The surface this nanobody covers on its target, an acyl-CoA dehydrogenase from Enterobacterales (possibly just one domain of it), is a set of strands with a serine-rich loop alongside. Small and hydrophobic side chains make up much of it, with a few charged ones around them. Every structure and outcome here is computed rather than measured, with the effect of each change inferred from how its modelled interface is judged.

Target sequence: MKKIVLTLLLASSFTMAHAGEYVKRNGALSLLTGNGTAEFSINASHGNASGVCNMEGIAESVGAGTGQRNRWAFSDSSSACVAVISELKDGSVNVMTRSCENYCGVSAAGSMDGRYKKK

Starting nanobody: QVQLVETGGGLVQPGGSLKLSCAASGSISNFLAMGWYRQAPGKQRELVATMKYKGKIYSEDSVKGRFTISRDNAKNTVYLQMNSLKPEDTAVYYCNAASLYRDLEDYWGQGTQVTVSS

Predicted starting complex, target first:
Amino acid sequence: MKKIVLTLLLASSFTMAHAGEYVKRNGALSLLTGNGTAEFSINASHGNASGVCNMEGIAESVGAGTGQRNRWAFSDSSSACVAVISELKDGSVNVMTRSCENYCGVSAAGSMDGRYKKK
Amino acid sequence: QVQLVETGGGLVQPGGSLKLSCAASGSISNFLAMGWYRQAPGKQRELVATMKYKGKIYSEDSVKGRFTISRDNAKNTVYLQMNSLKPEDTAVYYCNAASLYRDLEDYWGQGTQVTVSS
Repeated sequence: MKKIVLTLLLASSFTMAHAGEYVKRNGALSLLTGNGTAEFSINASHGNASGVCNMEGIAESVGAGTGQRNRWAFSDSSSACVAVISELKDGSVNVMTRSCENYCGVSAAGSMDGRYKKK
Repeated sequence: QVQLVETGGGLVQPGGSLKLSCAASGSISNFLAMGWYRQAPGKQRELVATMKYKGKIYSEDSVKGRFTISRDNAKNTVYLQMNSLKPEDTAVYYCNAASLYRDLEDYWGQGTQVTVSS
């Protein structure tokens, strides 16, 4: 007499990666988020022939603050650069940088900062 | 609001050592970076060394191998051990912290003088 053993496997929840494209005046941000990280790419300028900023990397979750869905922090090993990427409750993303001029052309410093809206 | 207080500056001969301390008035658990800048007379303020979140350290090439940054979380204090001091290290040394408060906010100490002279 053959017994059919129904093994109930609890499916492991796979954390889904979430991709987003965001824009502001003279700037674009890509995010790929999941597992406590945000892989990002930022391209920005001041909107003239002053050059551009290009920064990409992996930011790590640092816990959301007031009015935020998520927040990530980035630093690199070759500079004092730190950045904070915050997803707001309305779905927009705010970027703040400190000491990240090594990612920028001379006249483009500061152009990565600001609020990016979902495309 | 966080206050930063530097101590440990002074006059020292070339080749000597000093240890700077920077005590924070509150928890440093929300700091993305805490470290040291210096400003010599007539020069711009420059980074010396910083300890970033997860213990990542960055130091300027001019101080690598001579200066060591460390911290004591129980005392909310960051240290700069300065060895093999040179006259070119003469400056006011400022503690800086980059906090997650309002996503990214800088706090500065008032500075401590380091003078390296024979």

Numbering runs sequentially along each chain, not by an antibody scheme. At the start, the binder's CDR2 reaches target E60 and the loop from D76 to A80, while CDR3 lies over target V62, R71, V84 and M96 through R98. Changes are always in the binder, and each design is compared with the template, meaning the best sequence so far.

The thing to know about L32I+K54R is that it strengthens the predicted interaction. In CDR1, L32 only grazes target A73 and V84, whereas the branched I32 settles against V82. In CDR2, R54 keeps the lysine's salt bridge to target E60, though it lies less closely against it, and framework L47 leaves target A80. A better hydrophobic fit at 32 is a plausible cause, but the changes arrive together. Both go into the template.

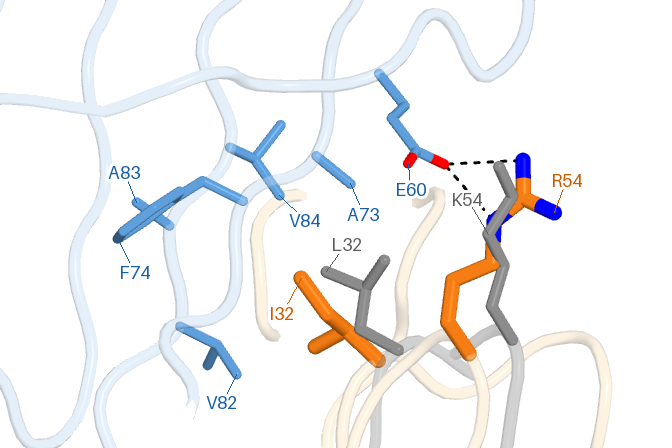
L32I+K54R near target E60, V82 and V84, with old side chains in gray, new ones in orange and target residues in blue. Throughout, dashed lines are the polar contacts of just the one model drawn; the description keeps to bonds found in a majority of the models.

K56Y+A98G+L100F+L104N is a predicted gain for binding. In CDR2, K56 had a hydrogen bond to the target's S75 backbone; Y56 rests its ring against S75 and E60 and hydrogen-bonds to E60. Nearby, binder K52 picks up a hydrogen bond to target S75 while losing a salt bridge to D76, and binder Y53 gains a bond to the F74 backbone.

In CDR3, G98 eases away from target R98, F100 sits on V84 where the leucine sat on V62, and N104 gives up the leucine's contacts with V84, M96 and T97. Gains in CDR2 may outweigh those losses, though no change is isolated here. All four are carried forward.

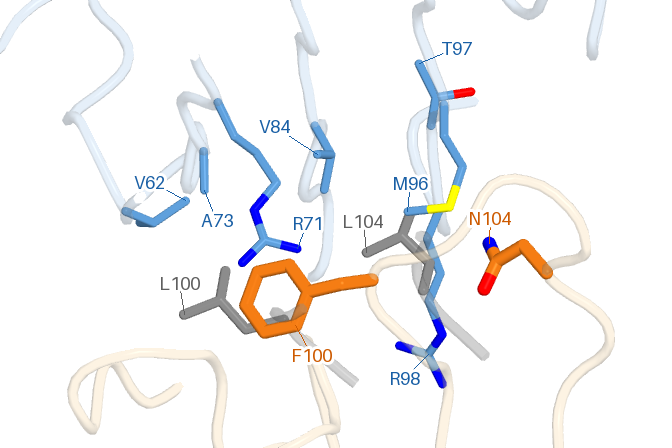
L100F and L104N beside target V62, V84, M96 and T97.

For R54N+Y58G+S99N+Y101T, predicted affinity goes down sharply, and no reliable placement of the binder emerges. The CDR3 residues S99 and Y101 hardly reach the target. In CDR2, however, R54 supplies the salt bridge to target E60 and Y58 covers S78, S79 and A80. Removing that charge and that ring is the likelier problem.

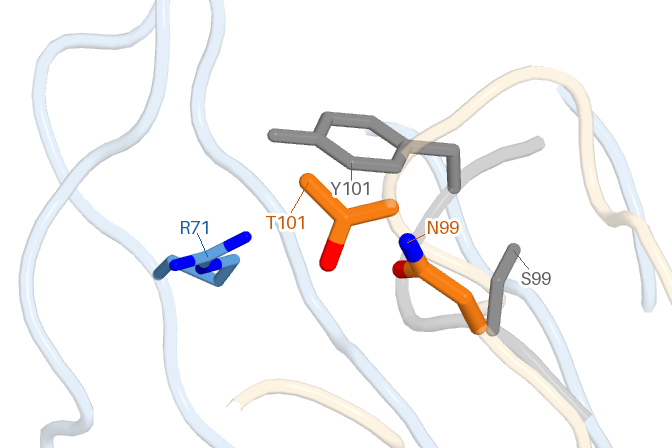
Y101T and S99N with target R71, the variant laid onto the earlier design's pose.

The I32V+K52N+Y58H+N104Q variant is predicted to engage the target far less strongly than the template does. V32 keeps target V82 but loses V84. N52 still hydrogen-bonds to target S75, but trades the lysine's bonds to the D76 and S79 backbone for one to A80, and H58 only brushes A80. Position 104 has no lasting contact either way. Most of the loss in contact is around the target's serine-rich loop, which suggests that the shorter CDR2 side chains cannot hold it.

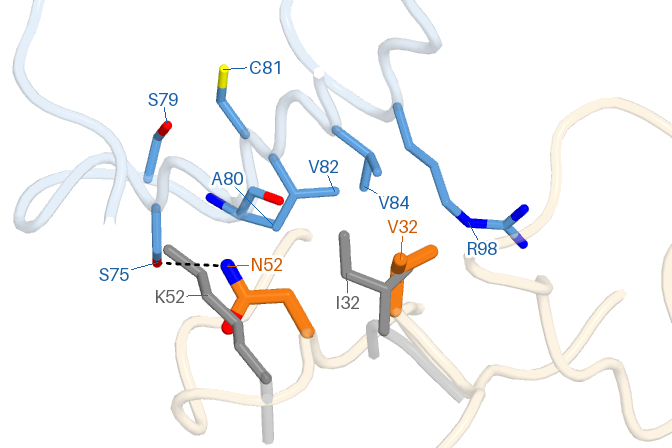
K52N and I32V near target S75, S79, A80, V82 and V84.

Put simply, I32P+Y58Q makes the modelled binder stick much less tightly, with no dependable binding arrangement. The pair removes the isoleucine from target V82 and V84 and the tyrosine from S78 through A80. Proline also restricts the backbone and could distort CDR1, but this design cannot divide the blame.

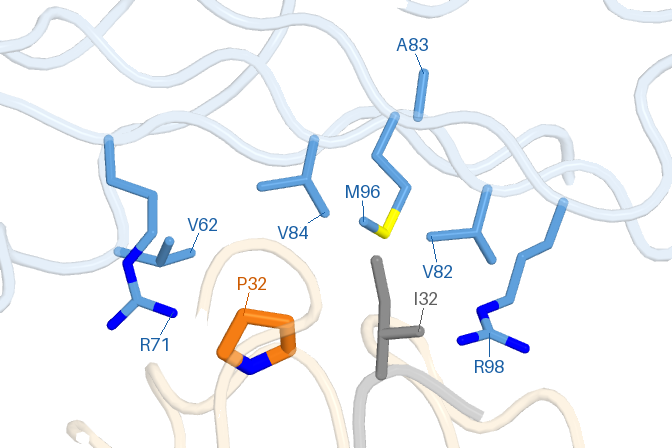
I32P with target V82, A83 and V84.

With G98R on the binder, predicted affinity falls far below the template's. The new arginine presses against the target's own R98, which the glycine scarcely touched, and binder N96 loses its hydrogen bond to that residue. Crowding and like-charge repulsion are both reasonable explanations. More contact does not help if it displaces a better partner.

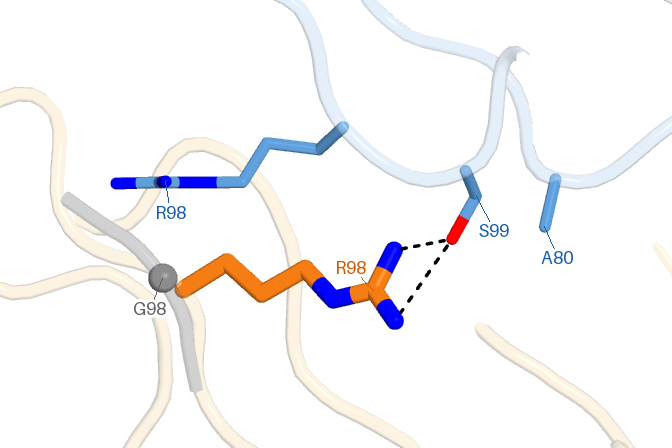
Binder G98R beside target A80, R98 and S99.

What to know about Y53D+R54Y+G98V+R102L is that it greatly weakens the predicted interaction, and the binder adopts a different pose. Y53 had lain across target V62, A73, F74, S75 and V82, hydrogen-bonding to the backbone from A73 to S75; D53 makes no consistent contact. Y54 swaps the salt bridge to target E60 for a hydrogen bond to S75. V98 meets target V82 and R98, and the backbone of L102 bonds to R71, but these apparently cannot replace what CDR2 gives up.

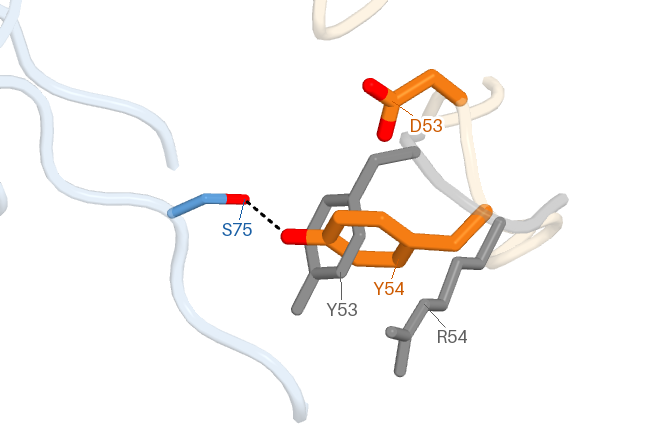
Y53D and R54Y with target S75, the old binder laid onto the new pose.

D103P counts as a gain for modelled binding. This CDR3 aspartate formed a salt bridge with target R71 in the starting design, but has no stable partner in the current template. P103 nestles against target V84 and M96, and its backbone hydrogen-bonds to R98. Binder F100 moves from V84 to V62, while I32 leaves V84 and Y53 leaves V82. A compact nonpolar ring probably suits this patch better than an unpaired charge, and it may also steady the loop. P103 joins the template.

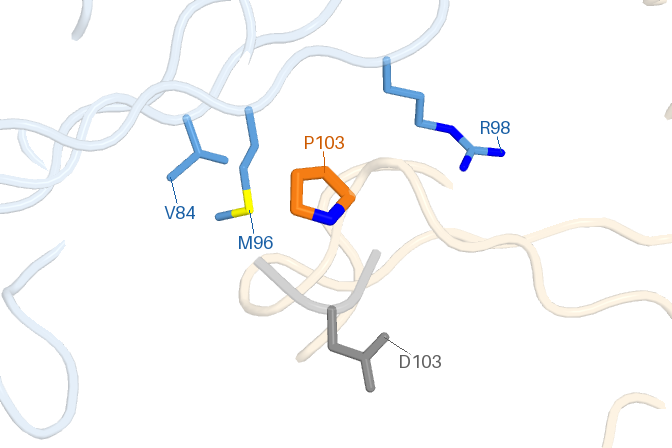
D103P with target V84, M96 and R98, the old binder laid onto the new pose.

Predicted affinity for the P103F variant goes down steeply. Phenylalanine keeps target M96 but loses V84 and the backbone bond to R98, and binder I32 and F100 return to V84. Being hydrophobic is apparently not enough here; proline's size or backbone shape seems to matter.

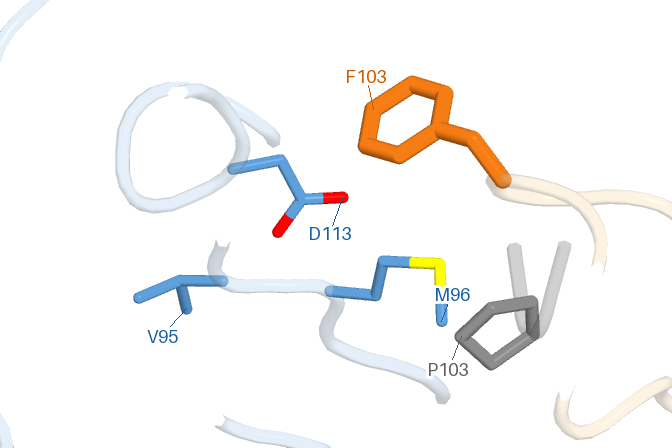
P103F near target V95, M96 and D113, the old binder laid onto the new pose.

The K52I variant engages the target much more weakly than the template in the prediction. Isoleucine retains the nonpolar contacts with target A80 and V82, but its side chain cannot hydrogen-bond to S75 or the D76 and S79 backbone. The loss spreads: binder Y53 loses its bonds to the F74 and S75 backbone, and Y56 its bond to E60. The lysine's amino group appears to help position the rest of CDR2.

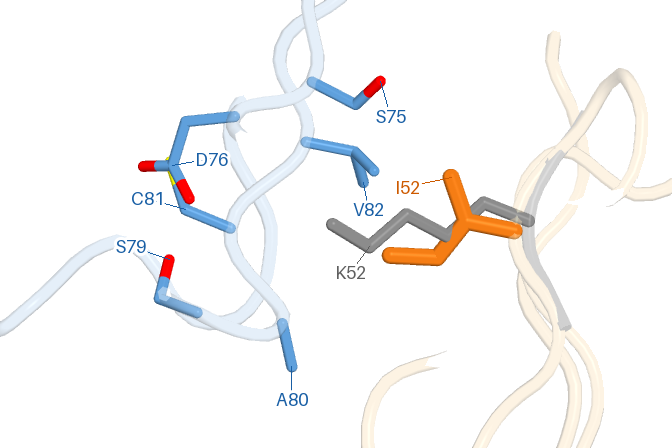
K52I among target S75, D76, S79, A80 and V82.

In plain terms, Y53R+N104T is expected to make the binder stick far less tightly, and the complex cannot be placed with any certainty. N104 merely skims target T97 and D113, so suspicion falls on Y53R. A flexible, charged arginine is probably a poor substitute for a flat ring lying over target V62 and A73 through S75.

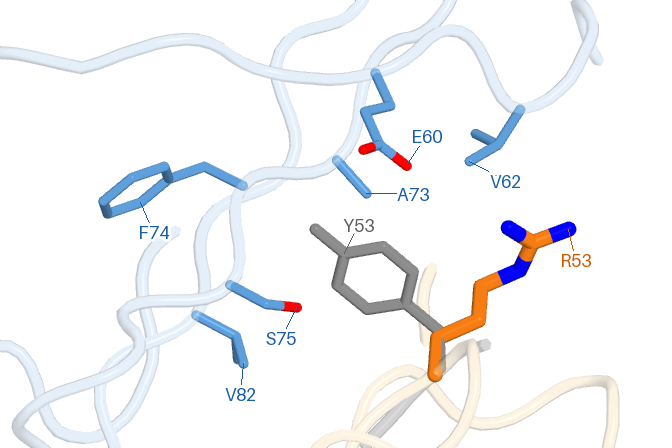
Y53R with target V62, A73, F74 and S75.

With Y58Q alone, computed affinity decreases relative to the template. Glutamine still touches target S79 and A80 and even adds a hydrogen bond to the S79 backbone, but it loses S78, and binder R54 lies less closely against E60. The tyrosine's broad coverage seems worth more than the new bond. The drop is smaller than for I32P+Y58Q, hinting that P32 did harm of its own, although the templates differ.

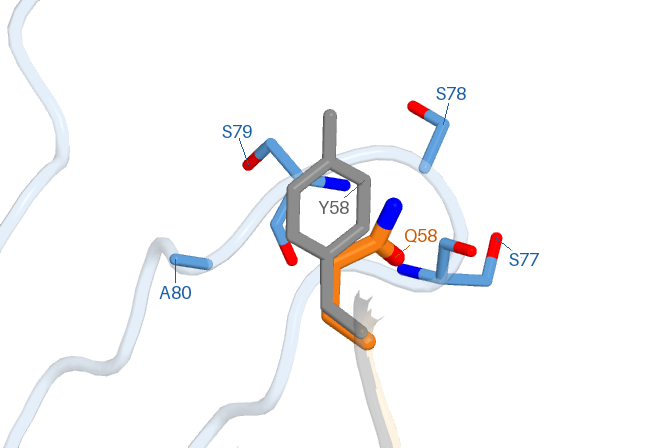
Y58Q beside the target loop from S77 to A80.

The point about Y53L+P103D is that it severely weakens the modelled interaction. L53 keeps target V62 and A73 but loses F74, S75 and the backbone hydrogen bonds, while binder K52 lets go of S75 and A80. D103 leaves target V84, M96 and R98 and only just reaches Q68 and N94. Both loops lose contacts, so either change could contribute.

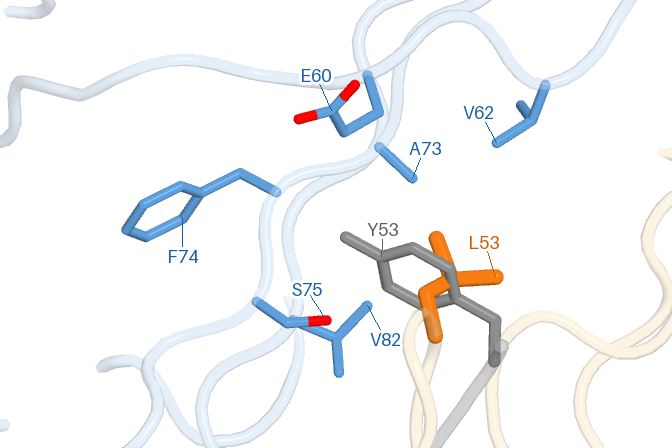
Y53L near target V62, A73, F74 and S75.

Y56S is a predicted loss for binding. Serine retains a hydroxyl, but it makes only glancing contact with target S75 and no longer reaches E60; binder K52 also slips off A80. The tyrosine's ring likely serves both as a contact surface and as a spacer that carries the hydroxyl out to the glutamate.

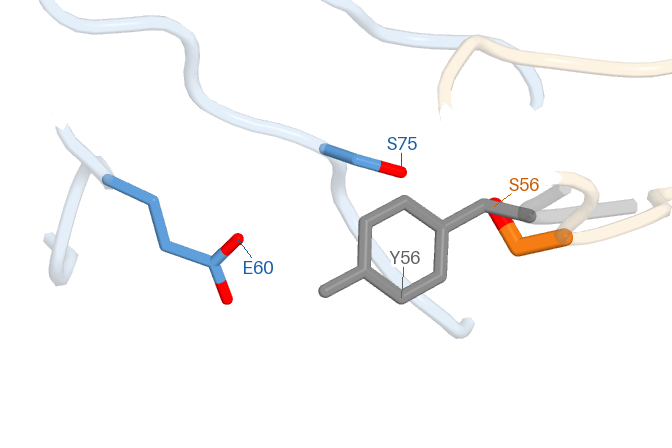
Y56S with target E60 and S75.

For Y58R+F100L, expected affinity drops a long way, leaving no trustworthy pose. The changes take one ring off the target's S78 to A80 stretch and another off V62. Leucine at 100 did contact V62 in the starting design, so Y58R is the stronger suspect, but neither is tested alone.

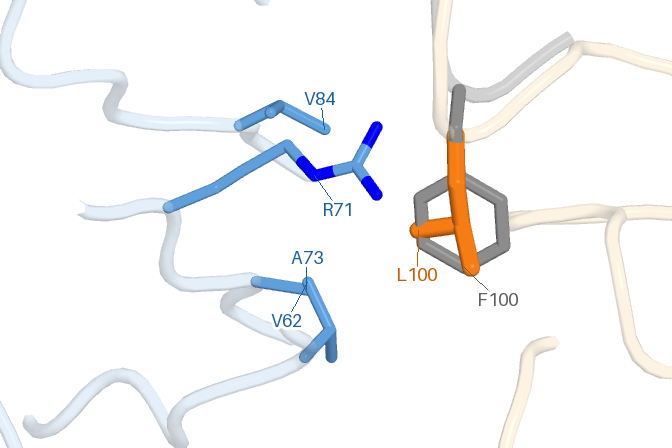
F100L near target V62, R71, A73 and V84.

The K52N variant is modelled as engaging the target far less strongly than the template. Asparagine keeps the hydrogen bond to target S75 and the contact with V82, but loses A80 and the bonds to the D76 and S79 backbone. As with K52I, binder Y53 loses its bonds to F74 and S75. Since neither a nonpolar nor a short polar residue substitutes, the position seems to need lysine's reach together with its charged tip.

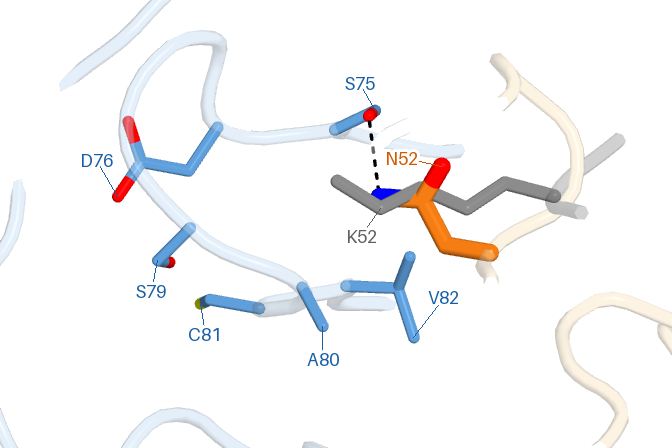
K52N with target S75, D76, S79, A80 and V82.

Simply put, Y53L on its own makes the binder stick much less tightly in the prediction. Of the tyrosine's contacts, leucine retains only target A73, and binder R54 and Y56 both sit less snugly against E60. This change is therefore enough for a large loss even with P103 in place. As with aspartate and arginine, the likely issue is that it cannot match the tyrosine's mix of flat surface and hydrogen bonding.

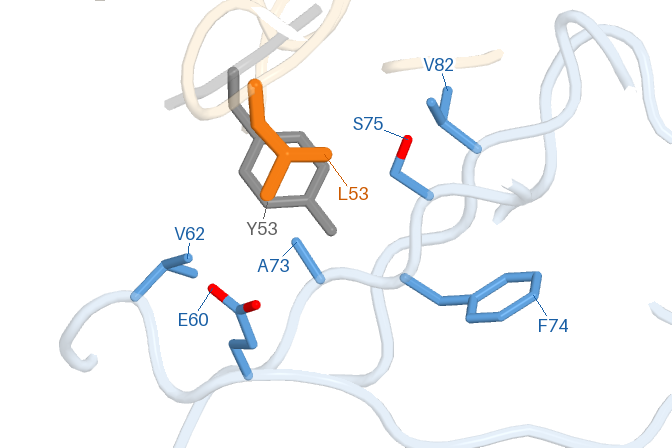
Y53L among target E60, V62, A73, F74 and S75.

With F100Y+E105Q on the binder, predicted affinity decreases relative to the template. Y100 keeps target V62 and adds R71 and V84, binder I32 regains V84, and Q105 loses the glutamate's faint contact with target R98. The contacts don't readily explain the result. Burying a hydroxyl or removing a negative charge near an arginine could each carry a cost.

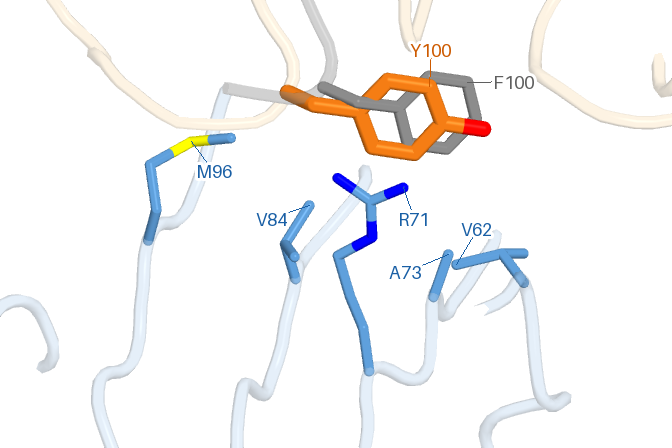
F100Y beside target V62, R71 and V84.

The best design overall is the template that emerged from D103P, carrying L32I+K54R+K56Y+A98G+L100F+D103P+L104N. It is predicted to bind far better than the start, and its interface is modelled with confidence.

Final nanobody: QVQLVETGGGLVQPGGSLKLSCAASGSISNFIAMGWYRQAPGKQRELVATMKYRGYIYSEDSVKGRFTISRDNAKNTVYLQMNSLKPEDTAVYYCNAGSFYRPNEDYWGQGTQVTVSS

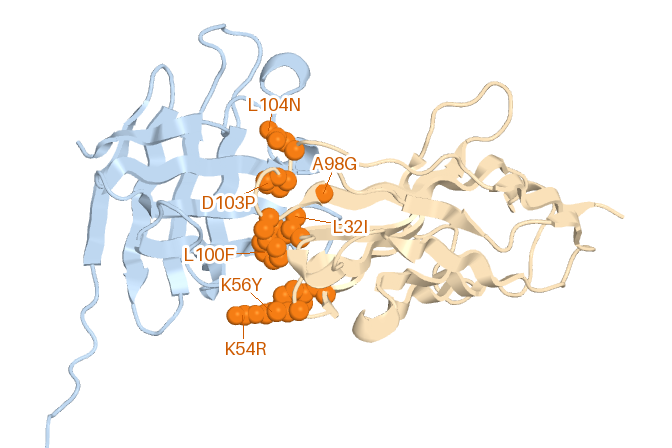
The whole final complex, with the target pale blue, the binder pale orange and the side chains that differ from the start as orange spheres.

For this target, the predictions favor a CDR2 that combines rings with well-placed hydrogen bonds. The clearest requirements are binder K52, reaching target S75 and the loop backbone at D76 and S79, and binder Y53, lying along A73 through S75. Tyrosines at 56 and 58 add coverage of target E60 and of S78 through A80, with smaller penalties for the single replacements tried. A positive residue at 54 pairs with target E60, though its contribution is never isolated.

Over the target's hydrophobic patch, the models favor a proline at binder 103 against V84 and M96. I32 on target V82 and F100 on V62 fit the same nonpolar theme, with less direct evidence. Target R98 is met by binder N96, D106 and the backbone of P103, and a small residue at binder 98 appears to leave room for that arrangement.

The things to avoid, by these predictions, are replacing K52 or Y53, trading the rings at 56 and 58 for smaller polar side chains, putting a bulky positive residue opposite target R98, and using a large ring or an unpaired charge at 103.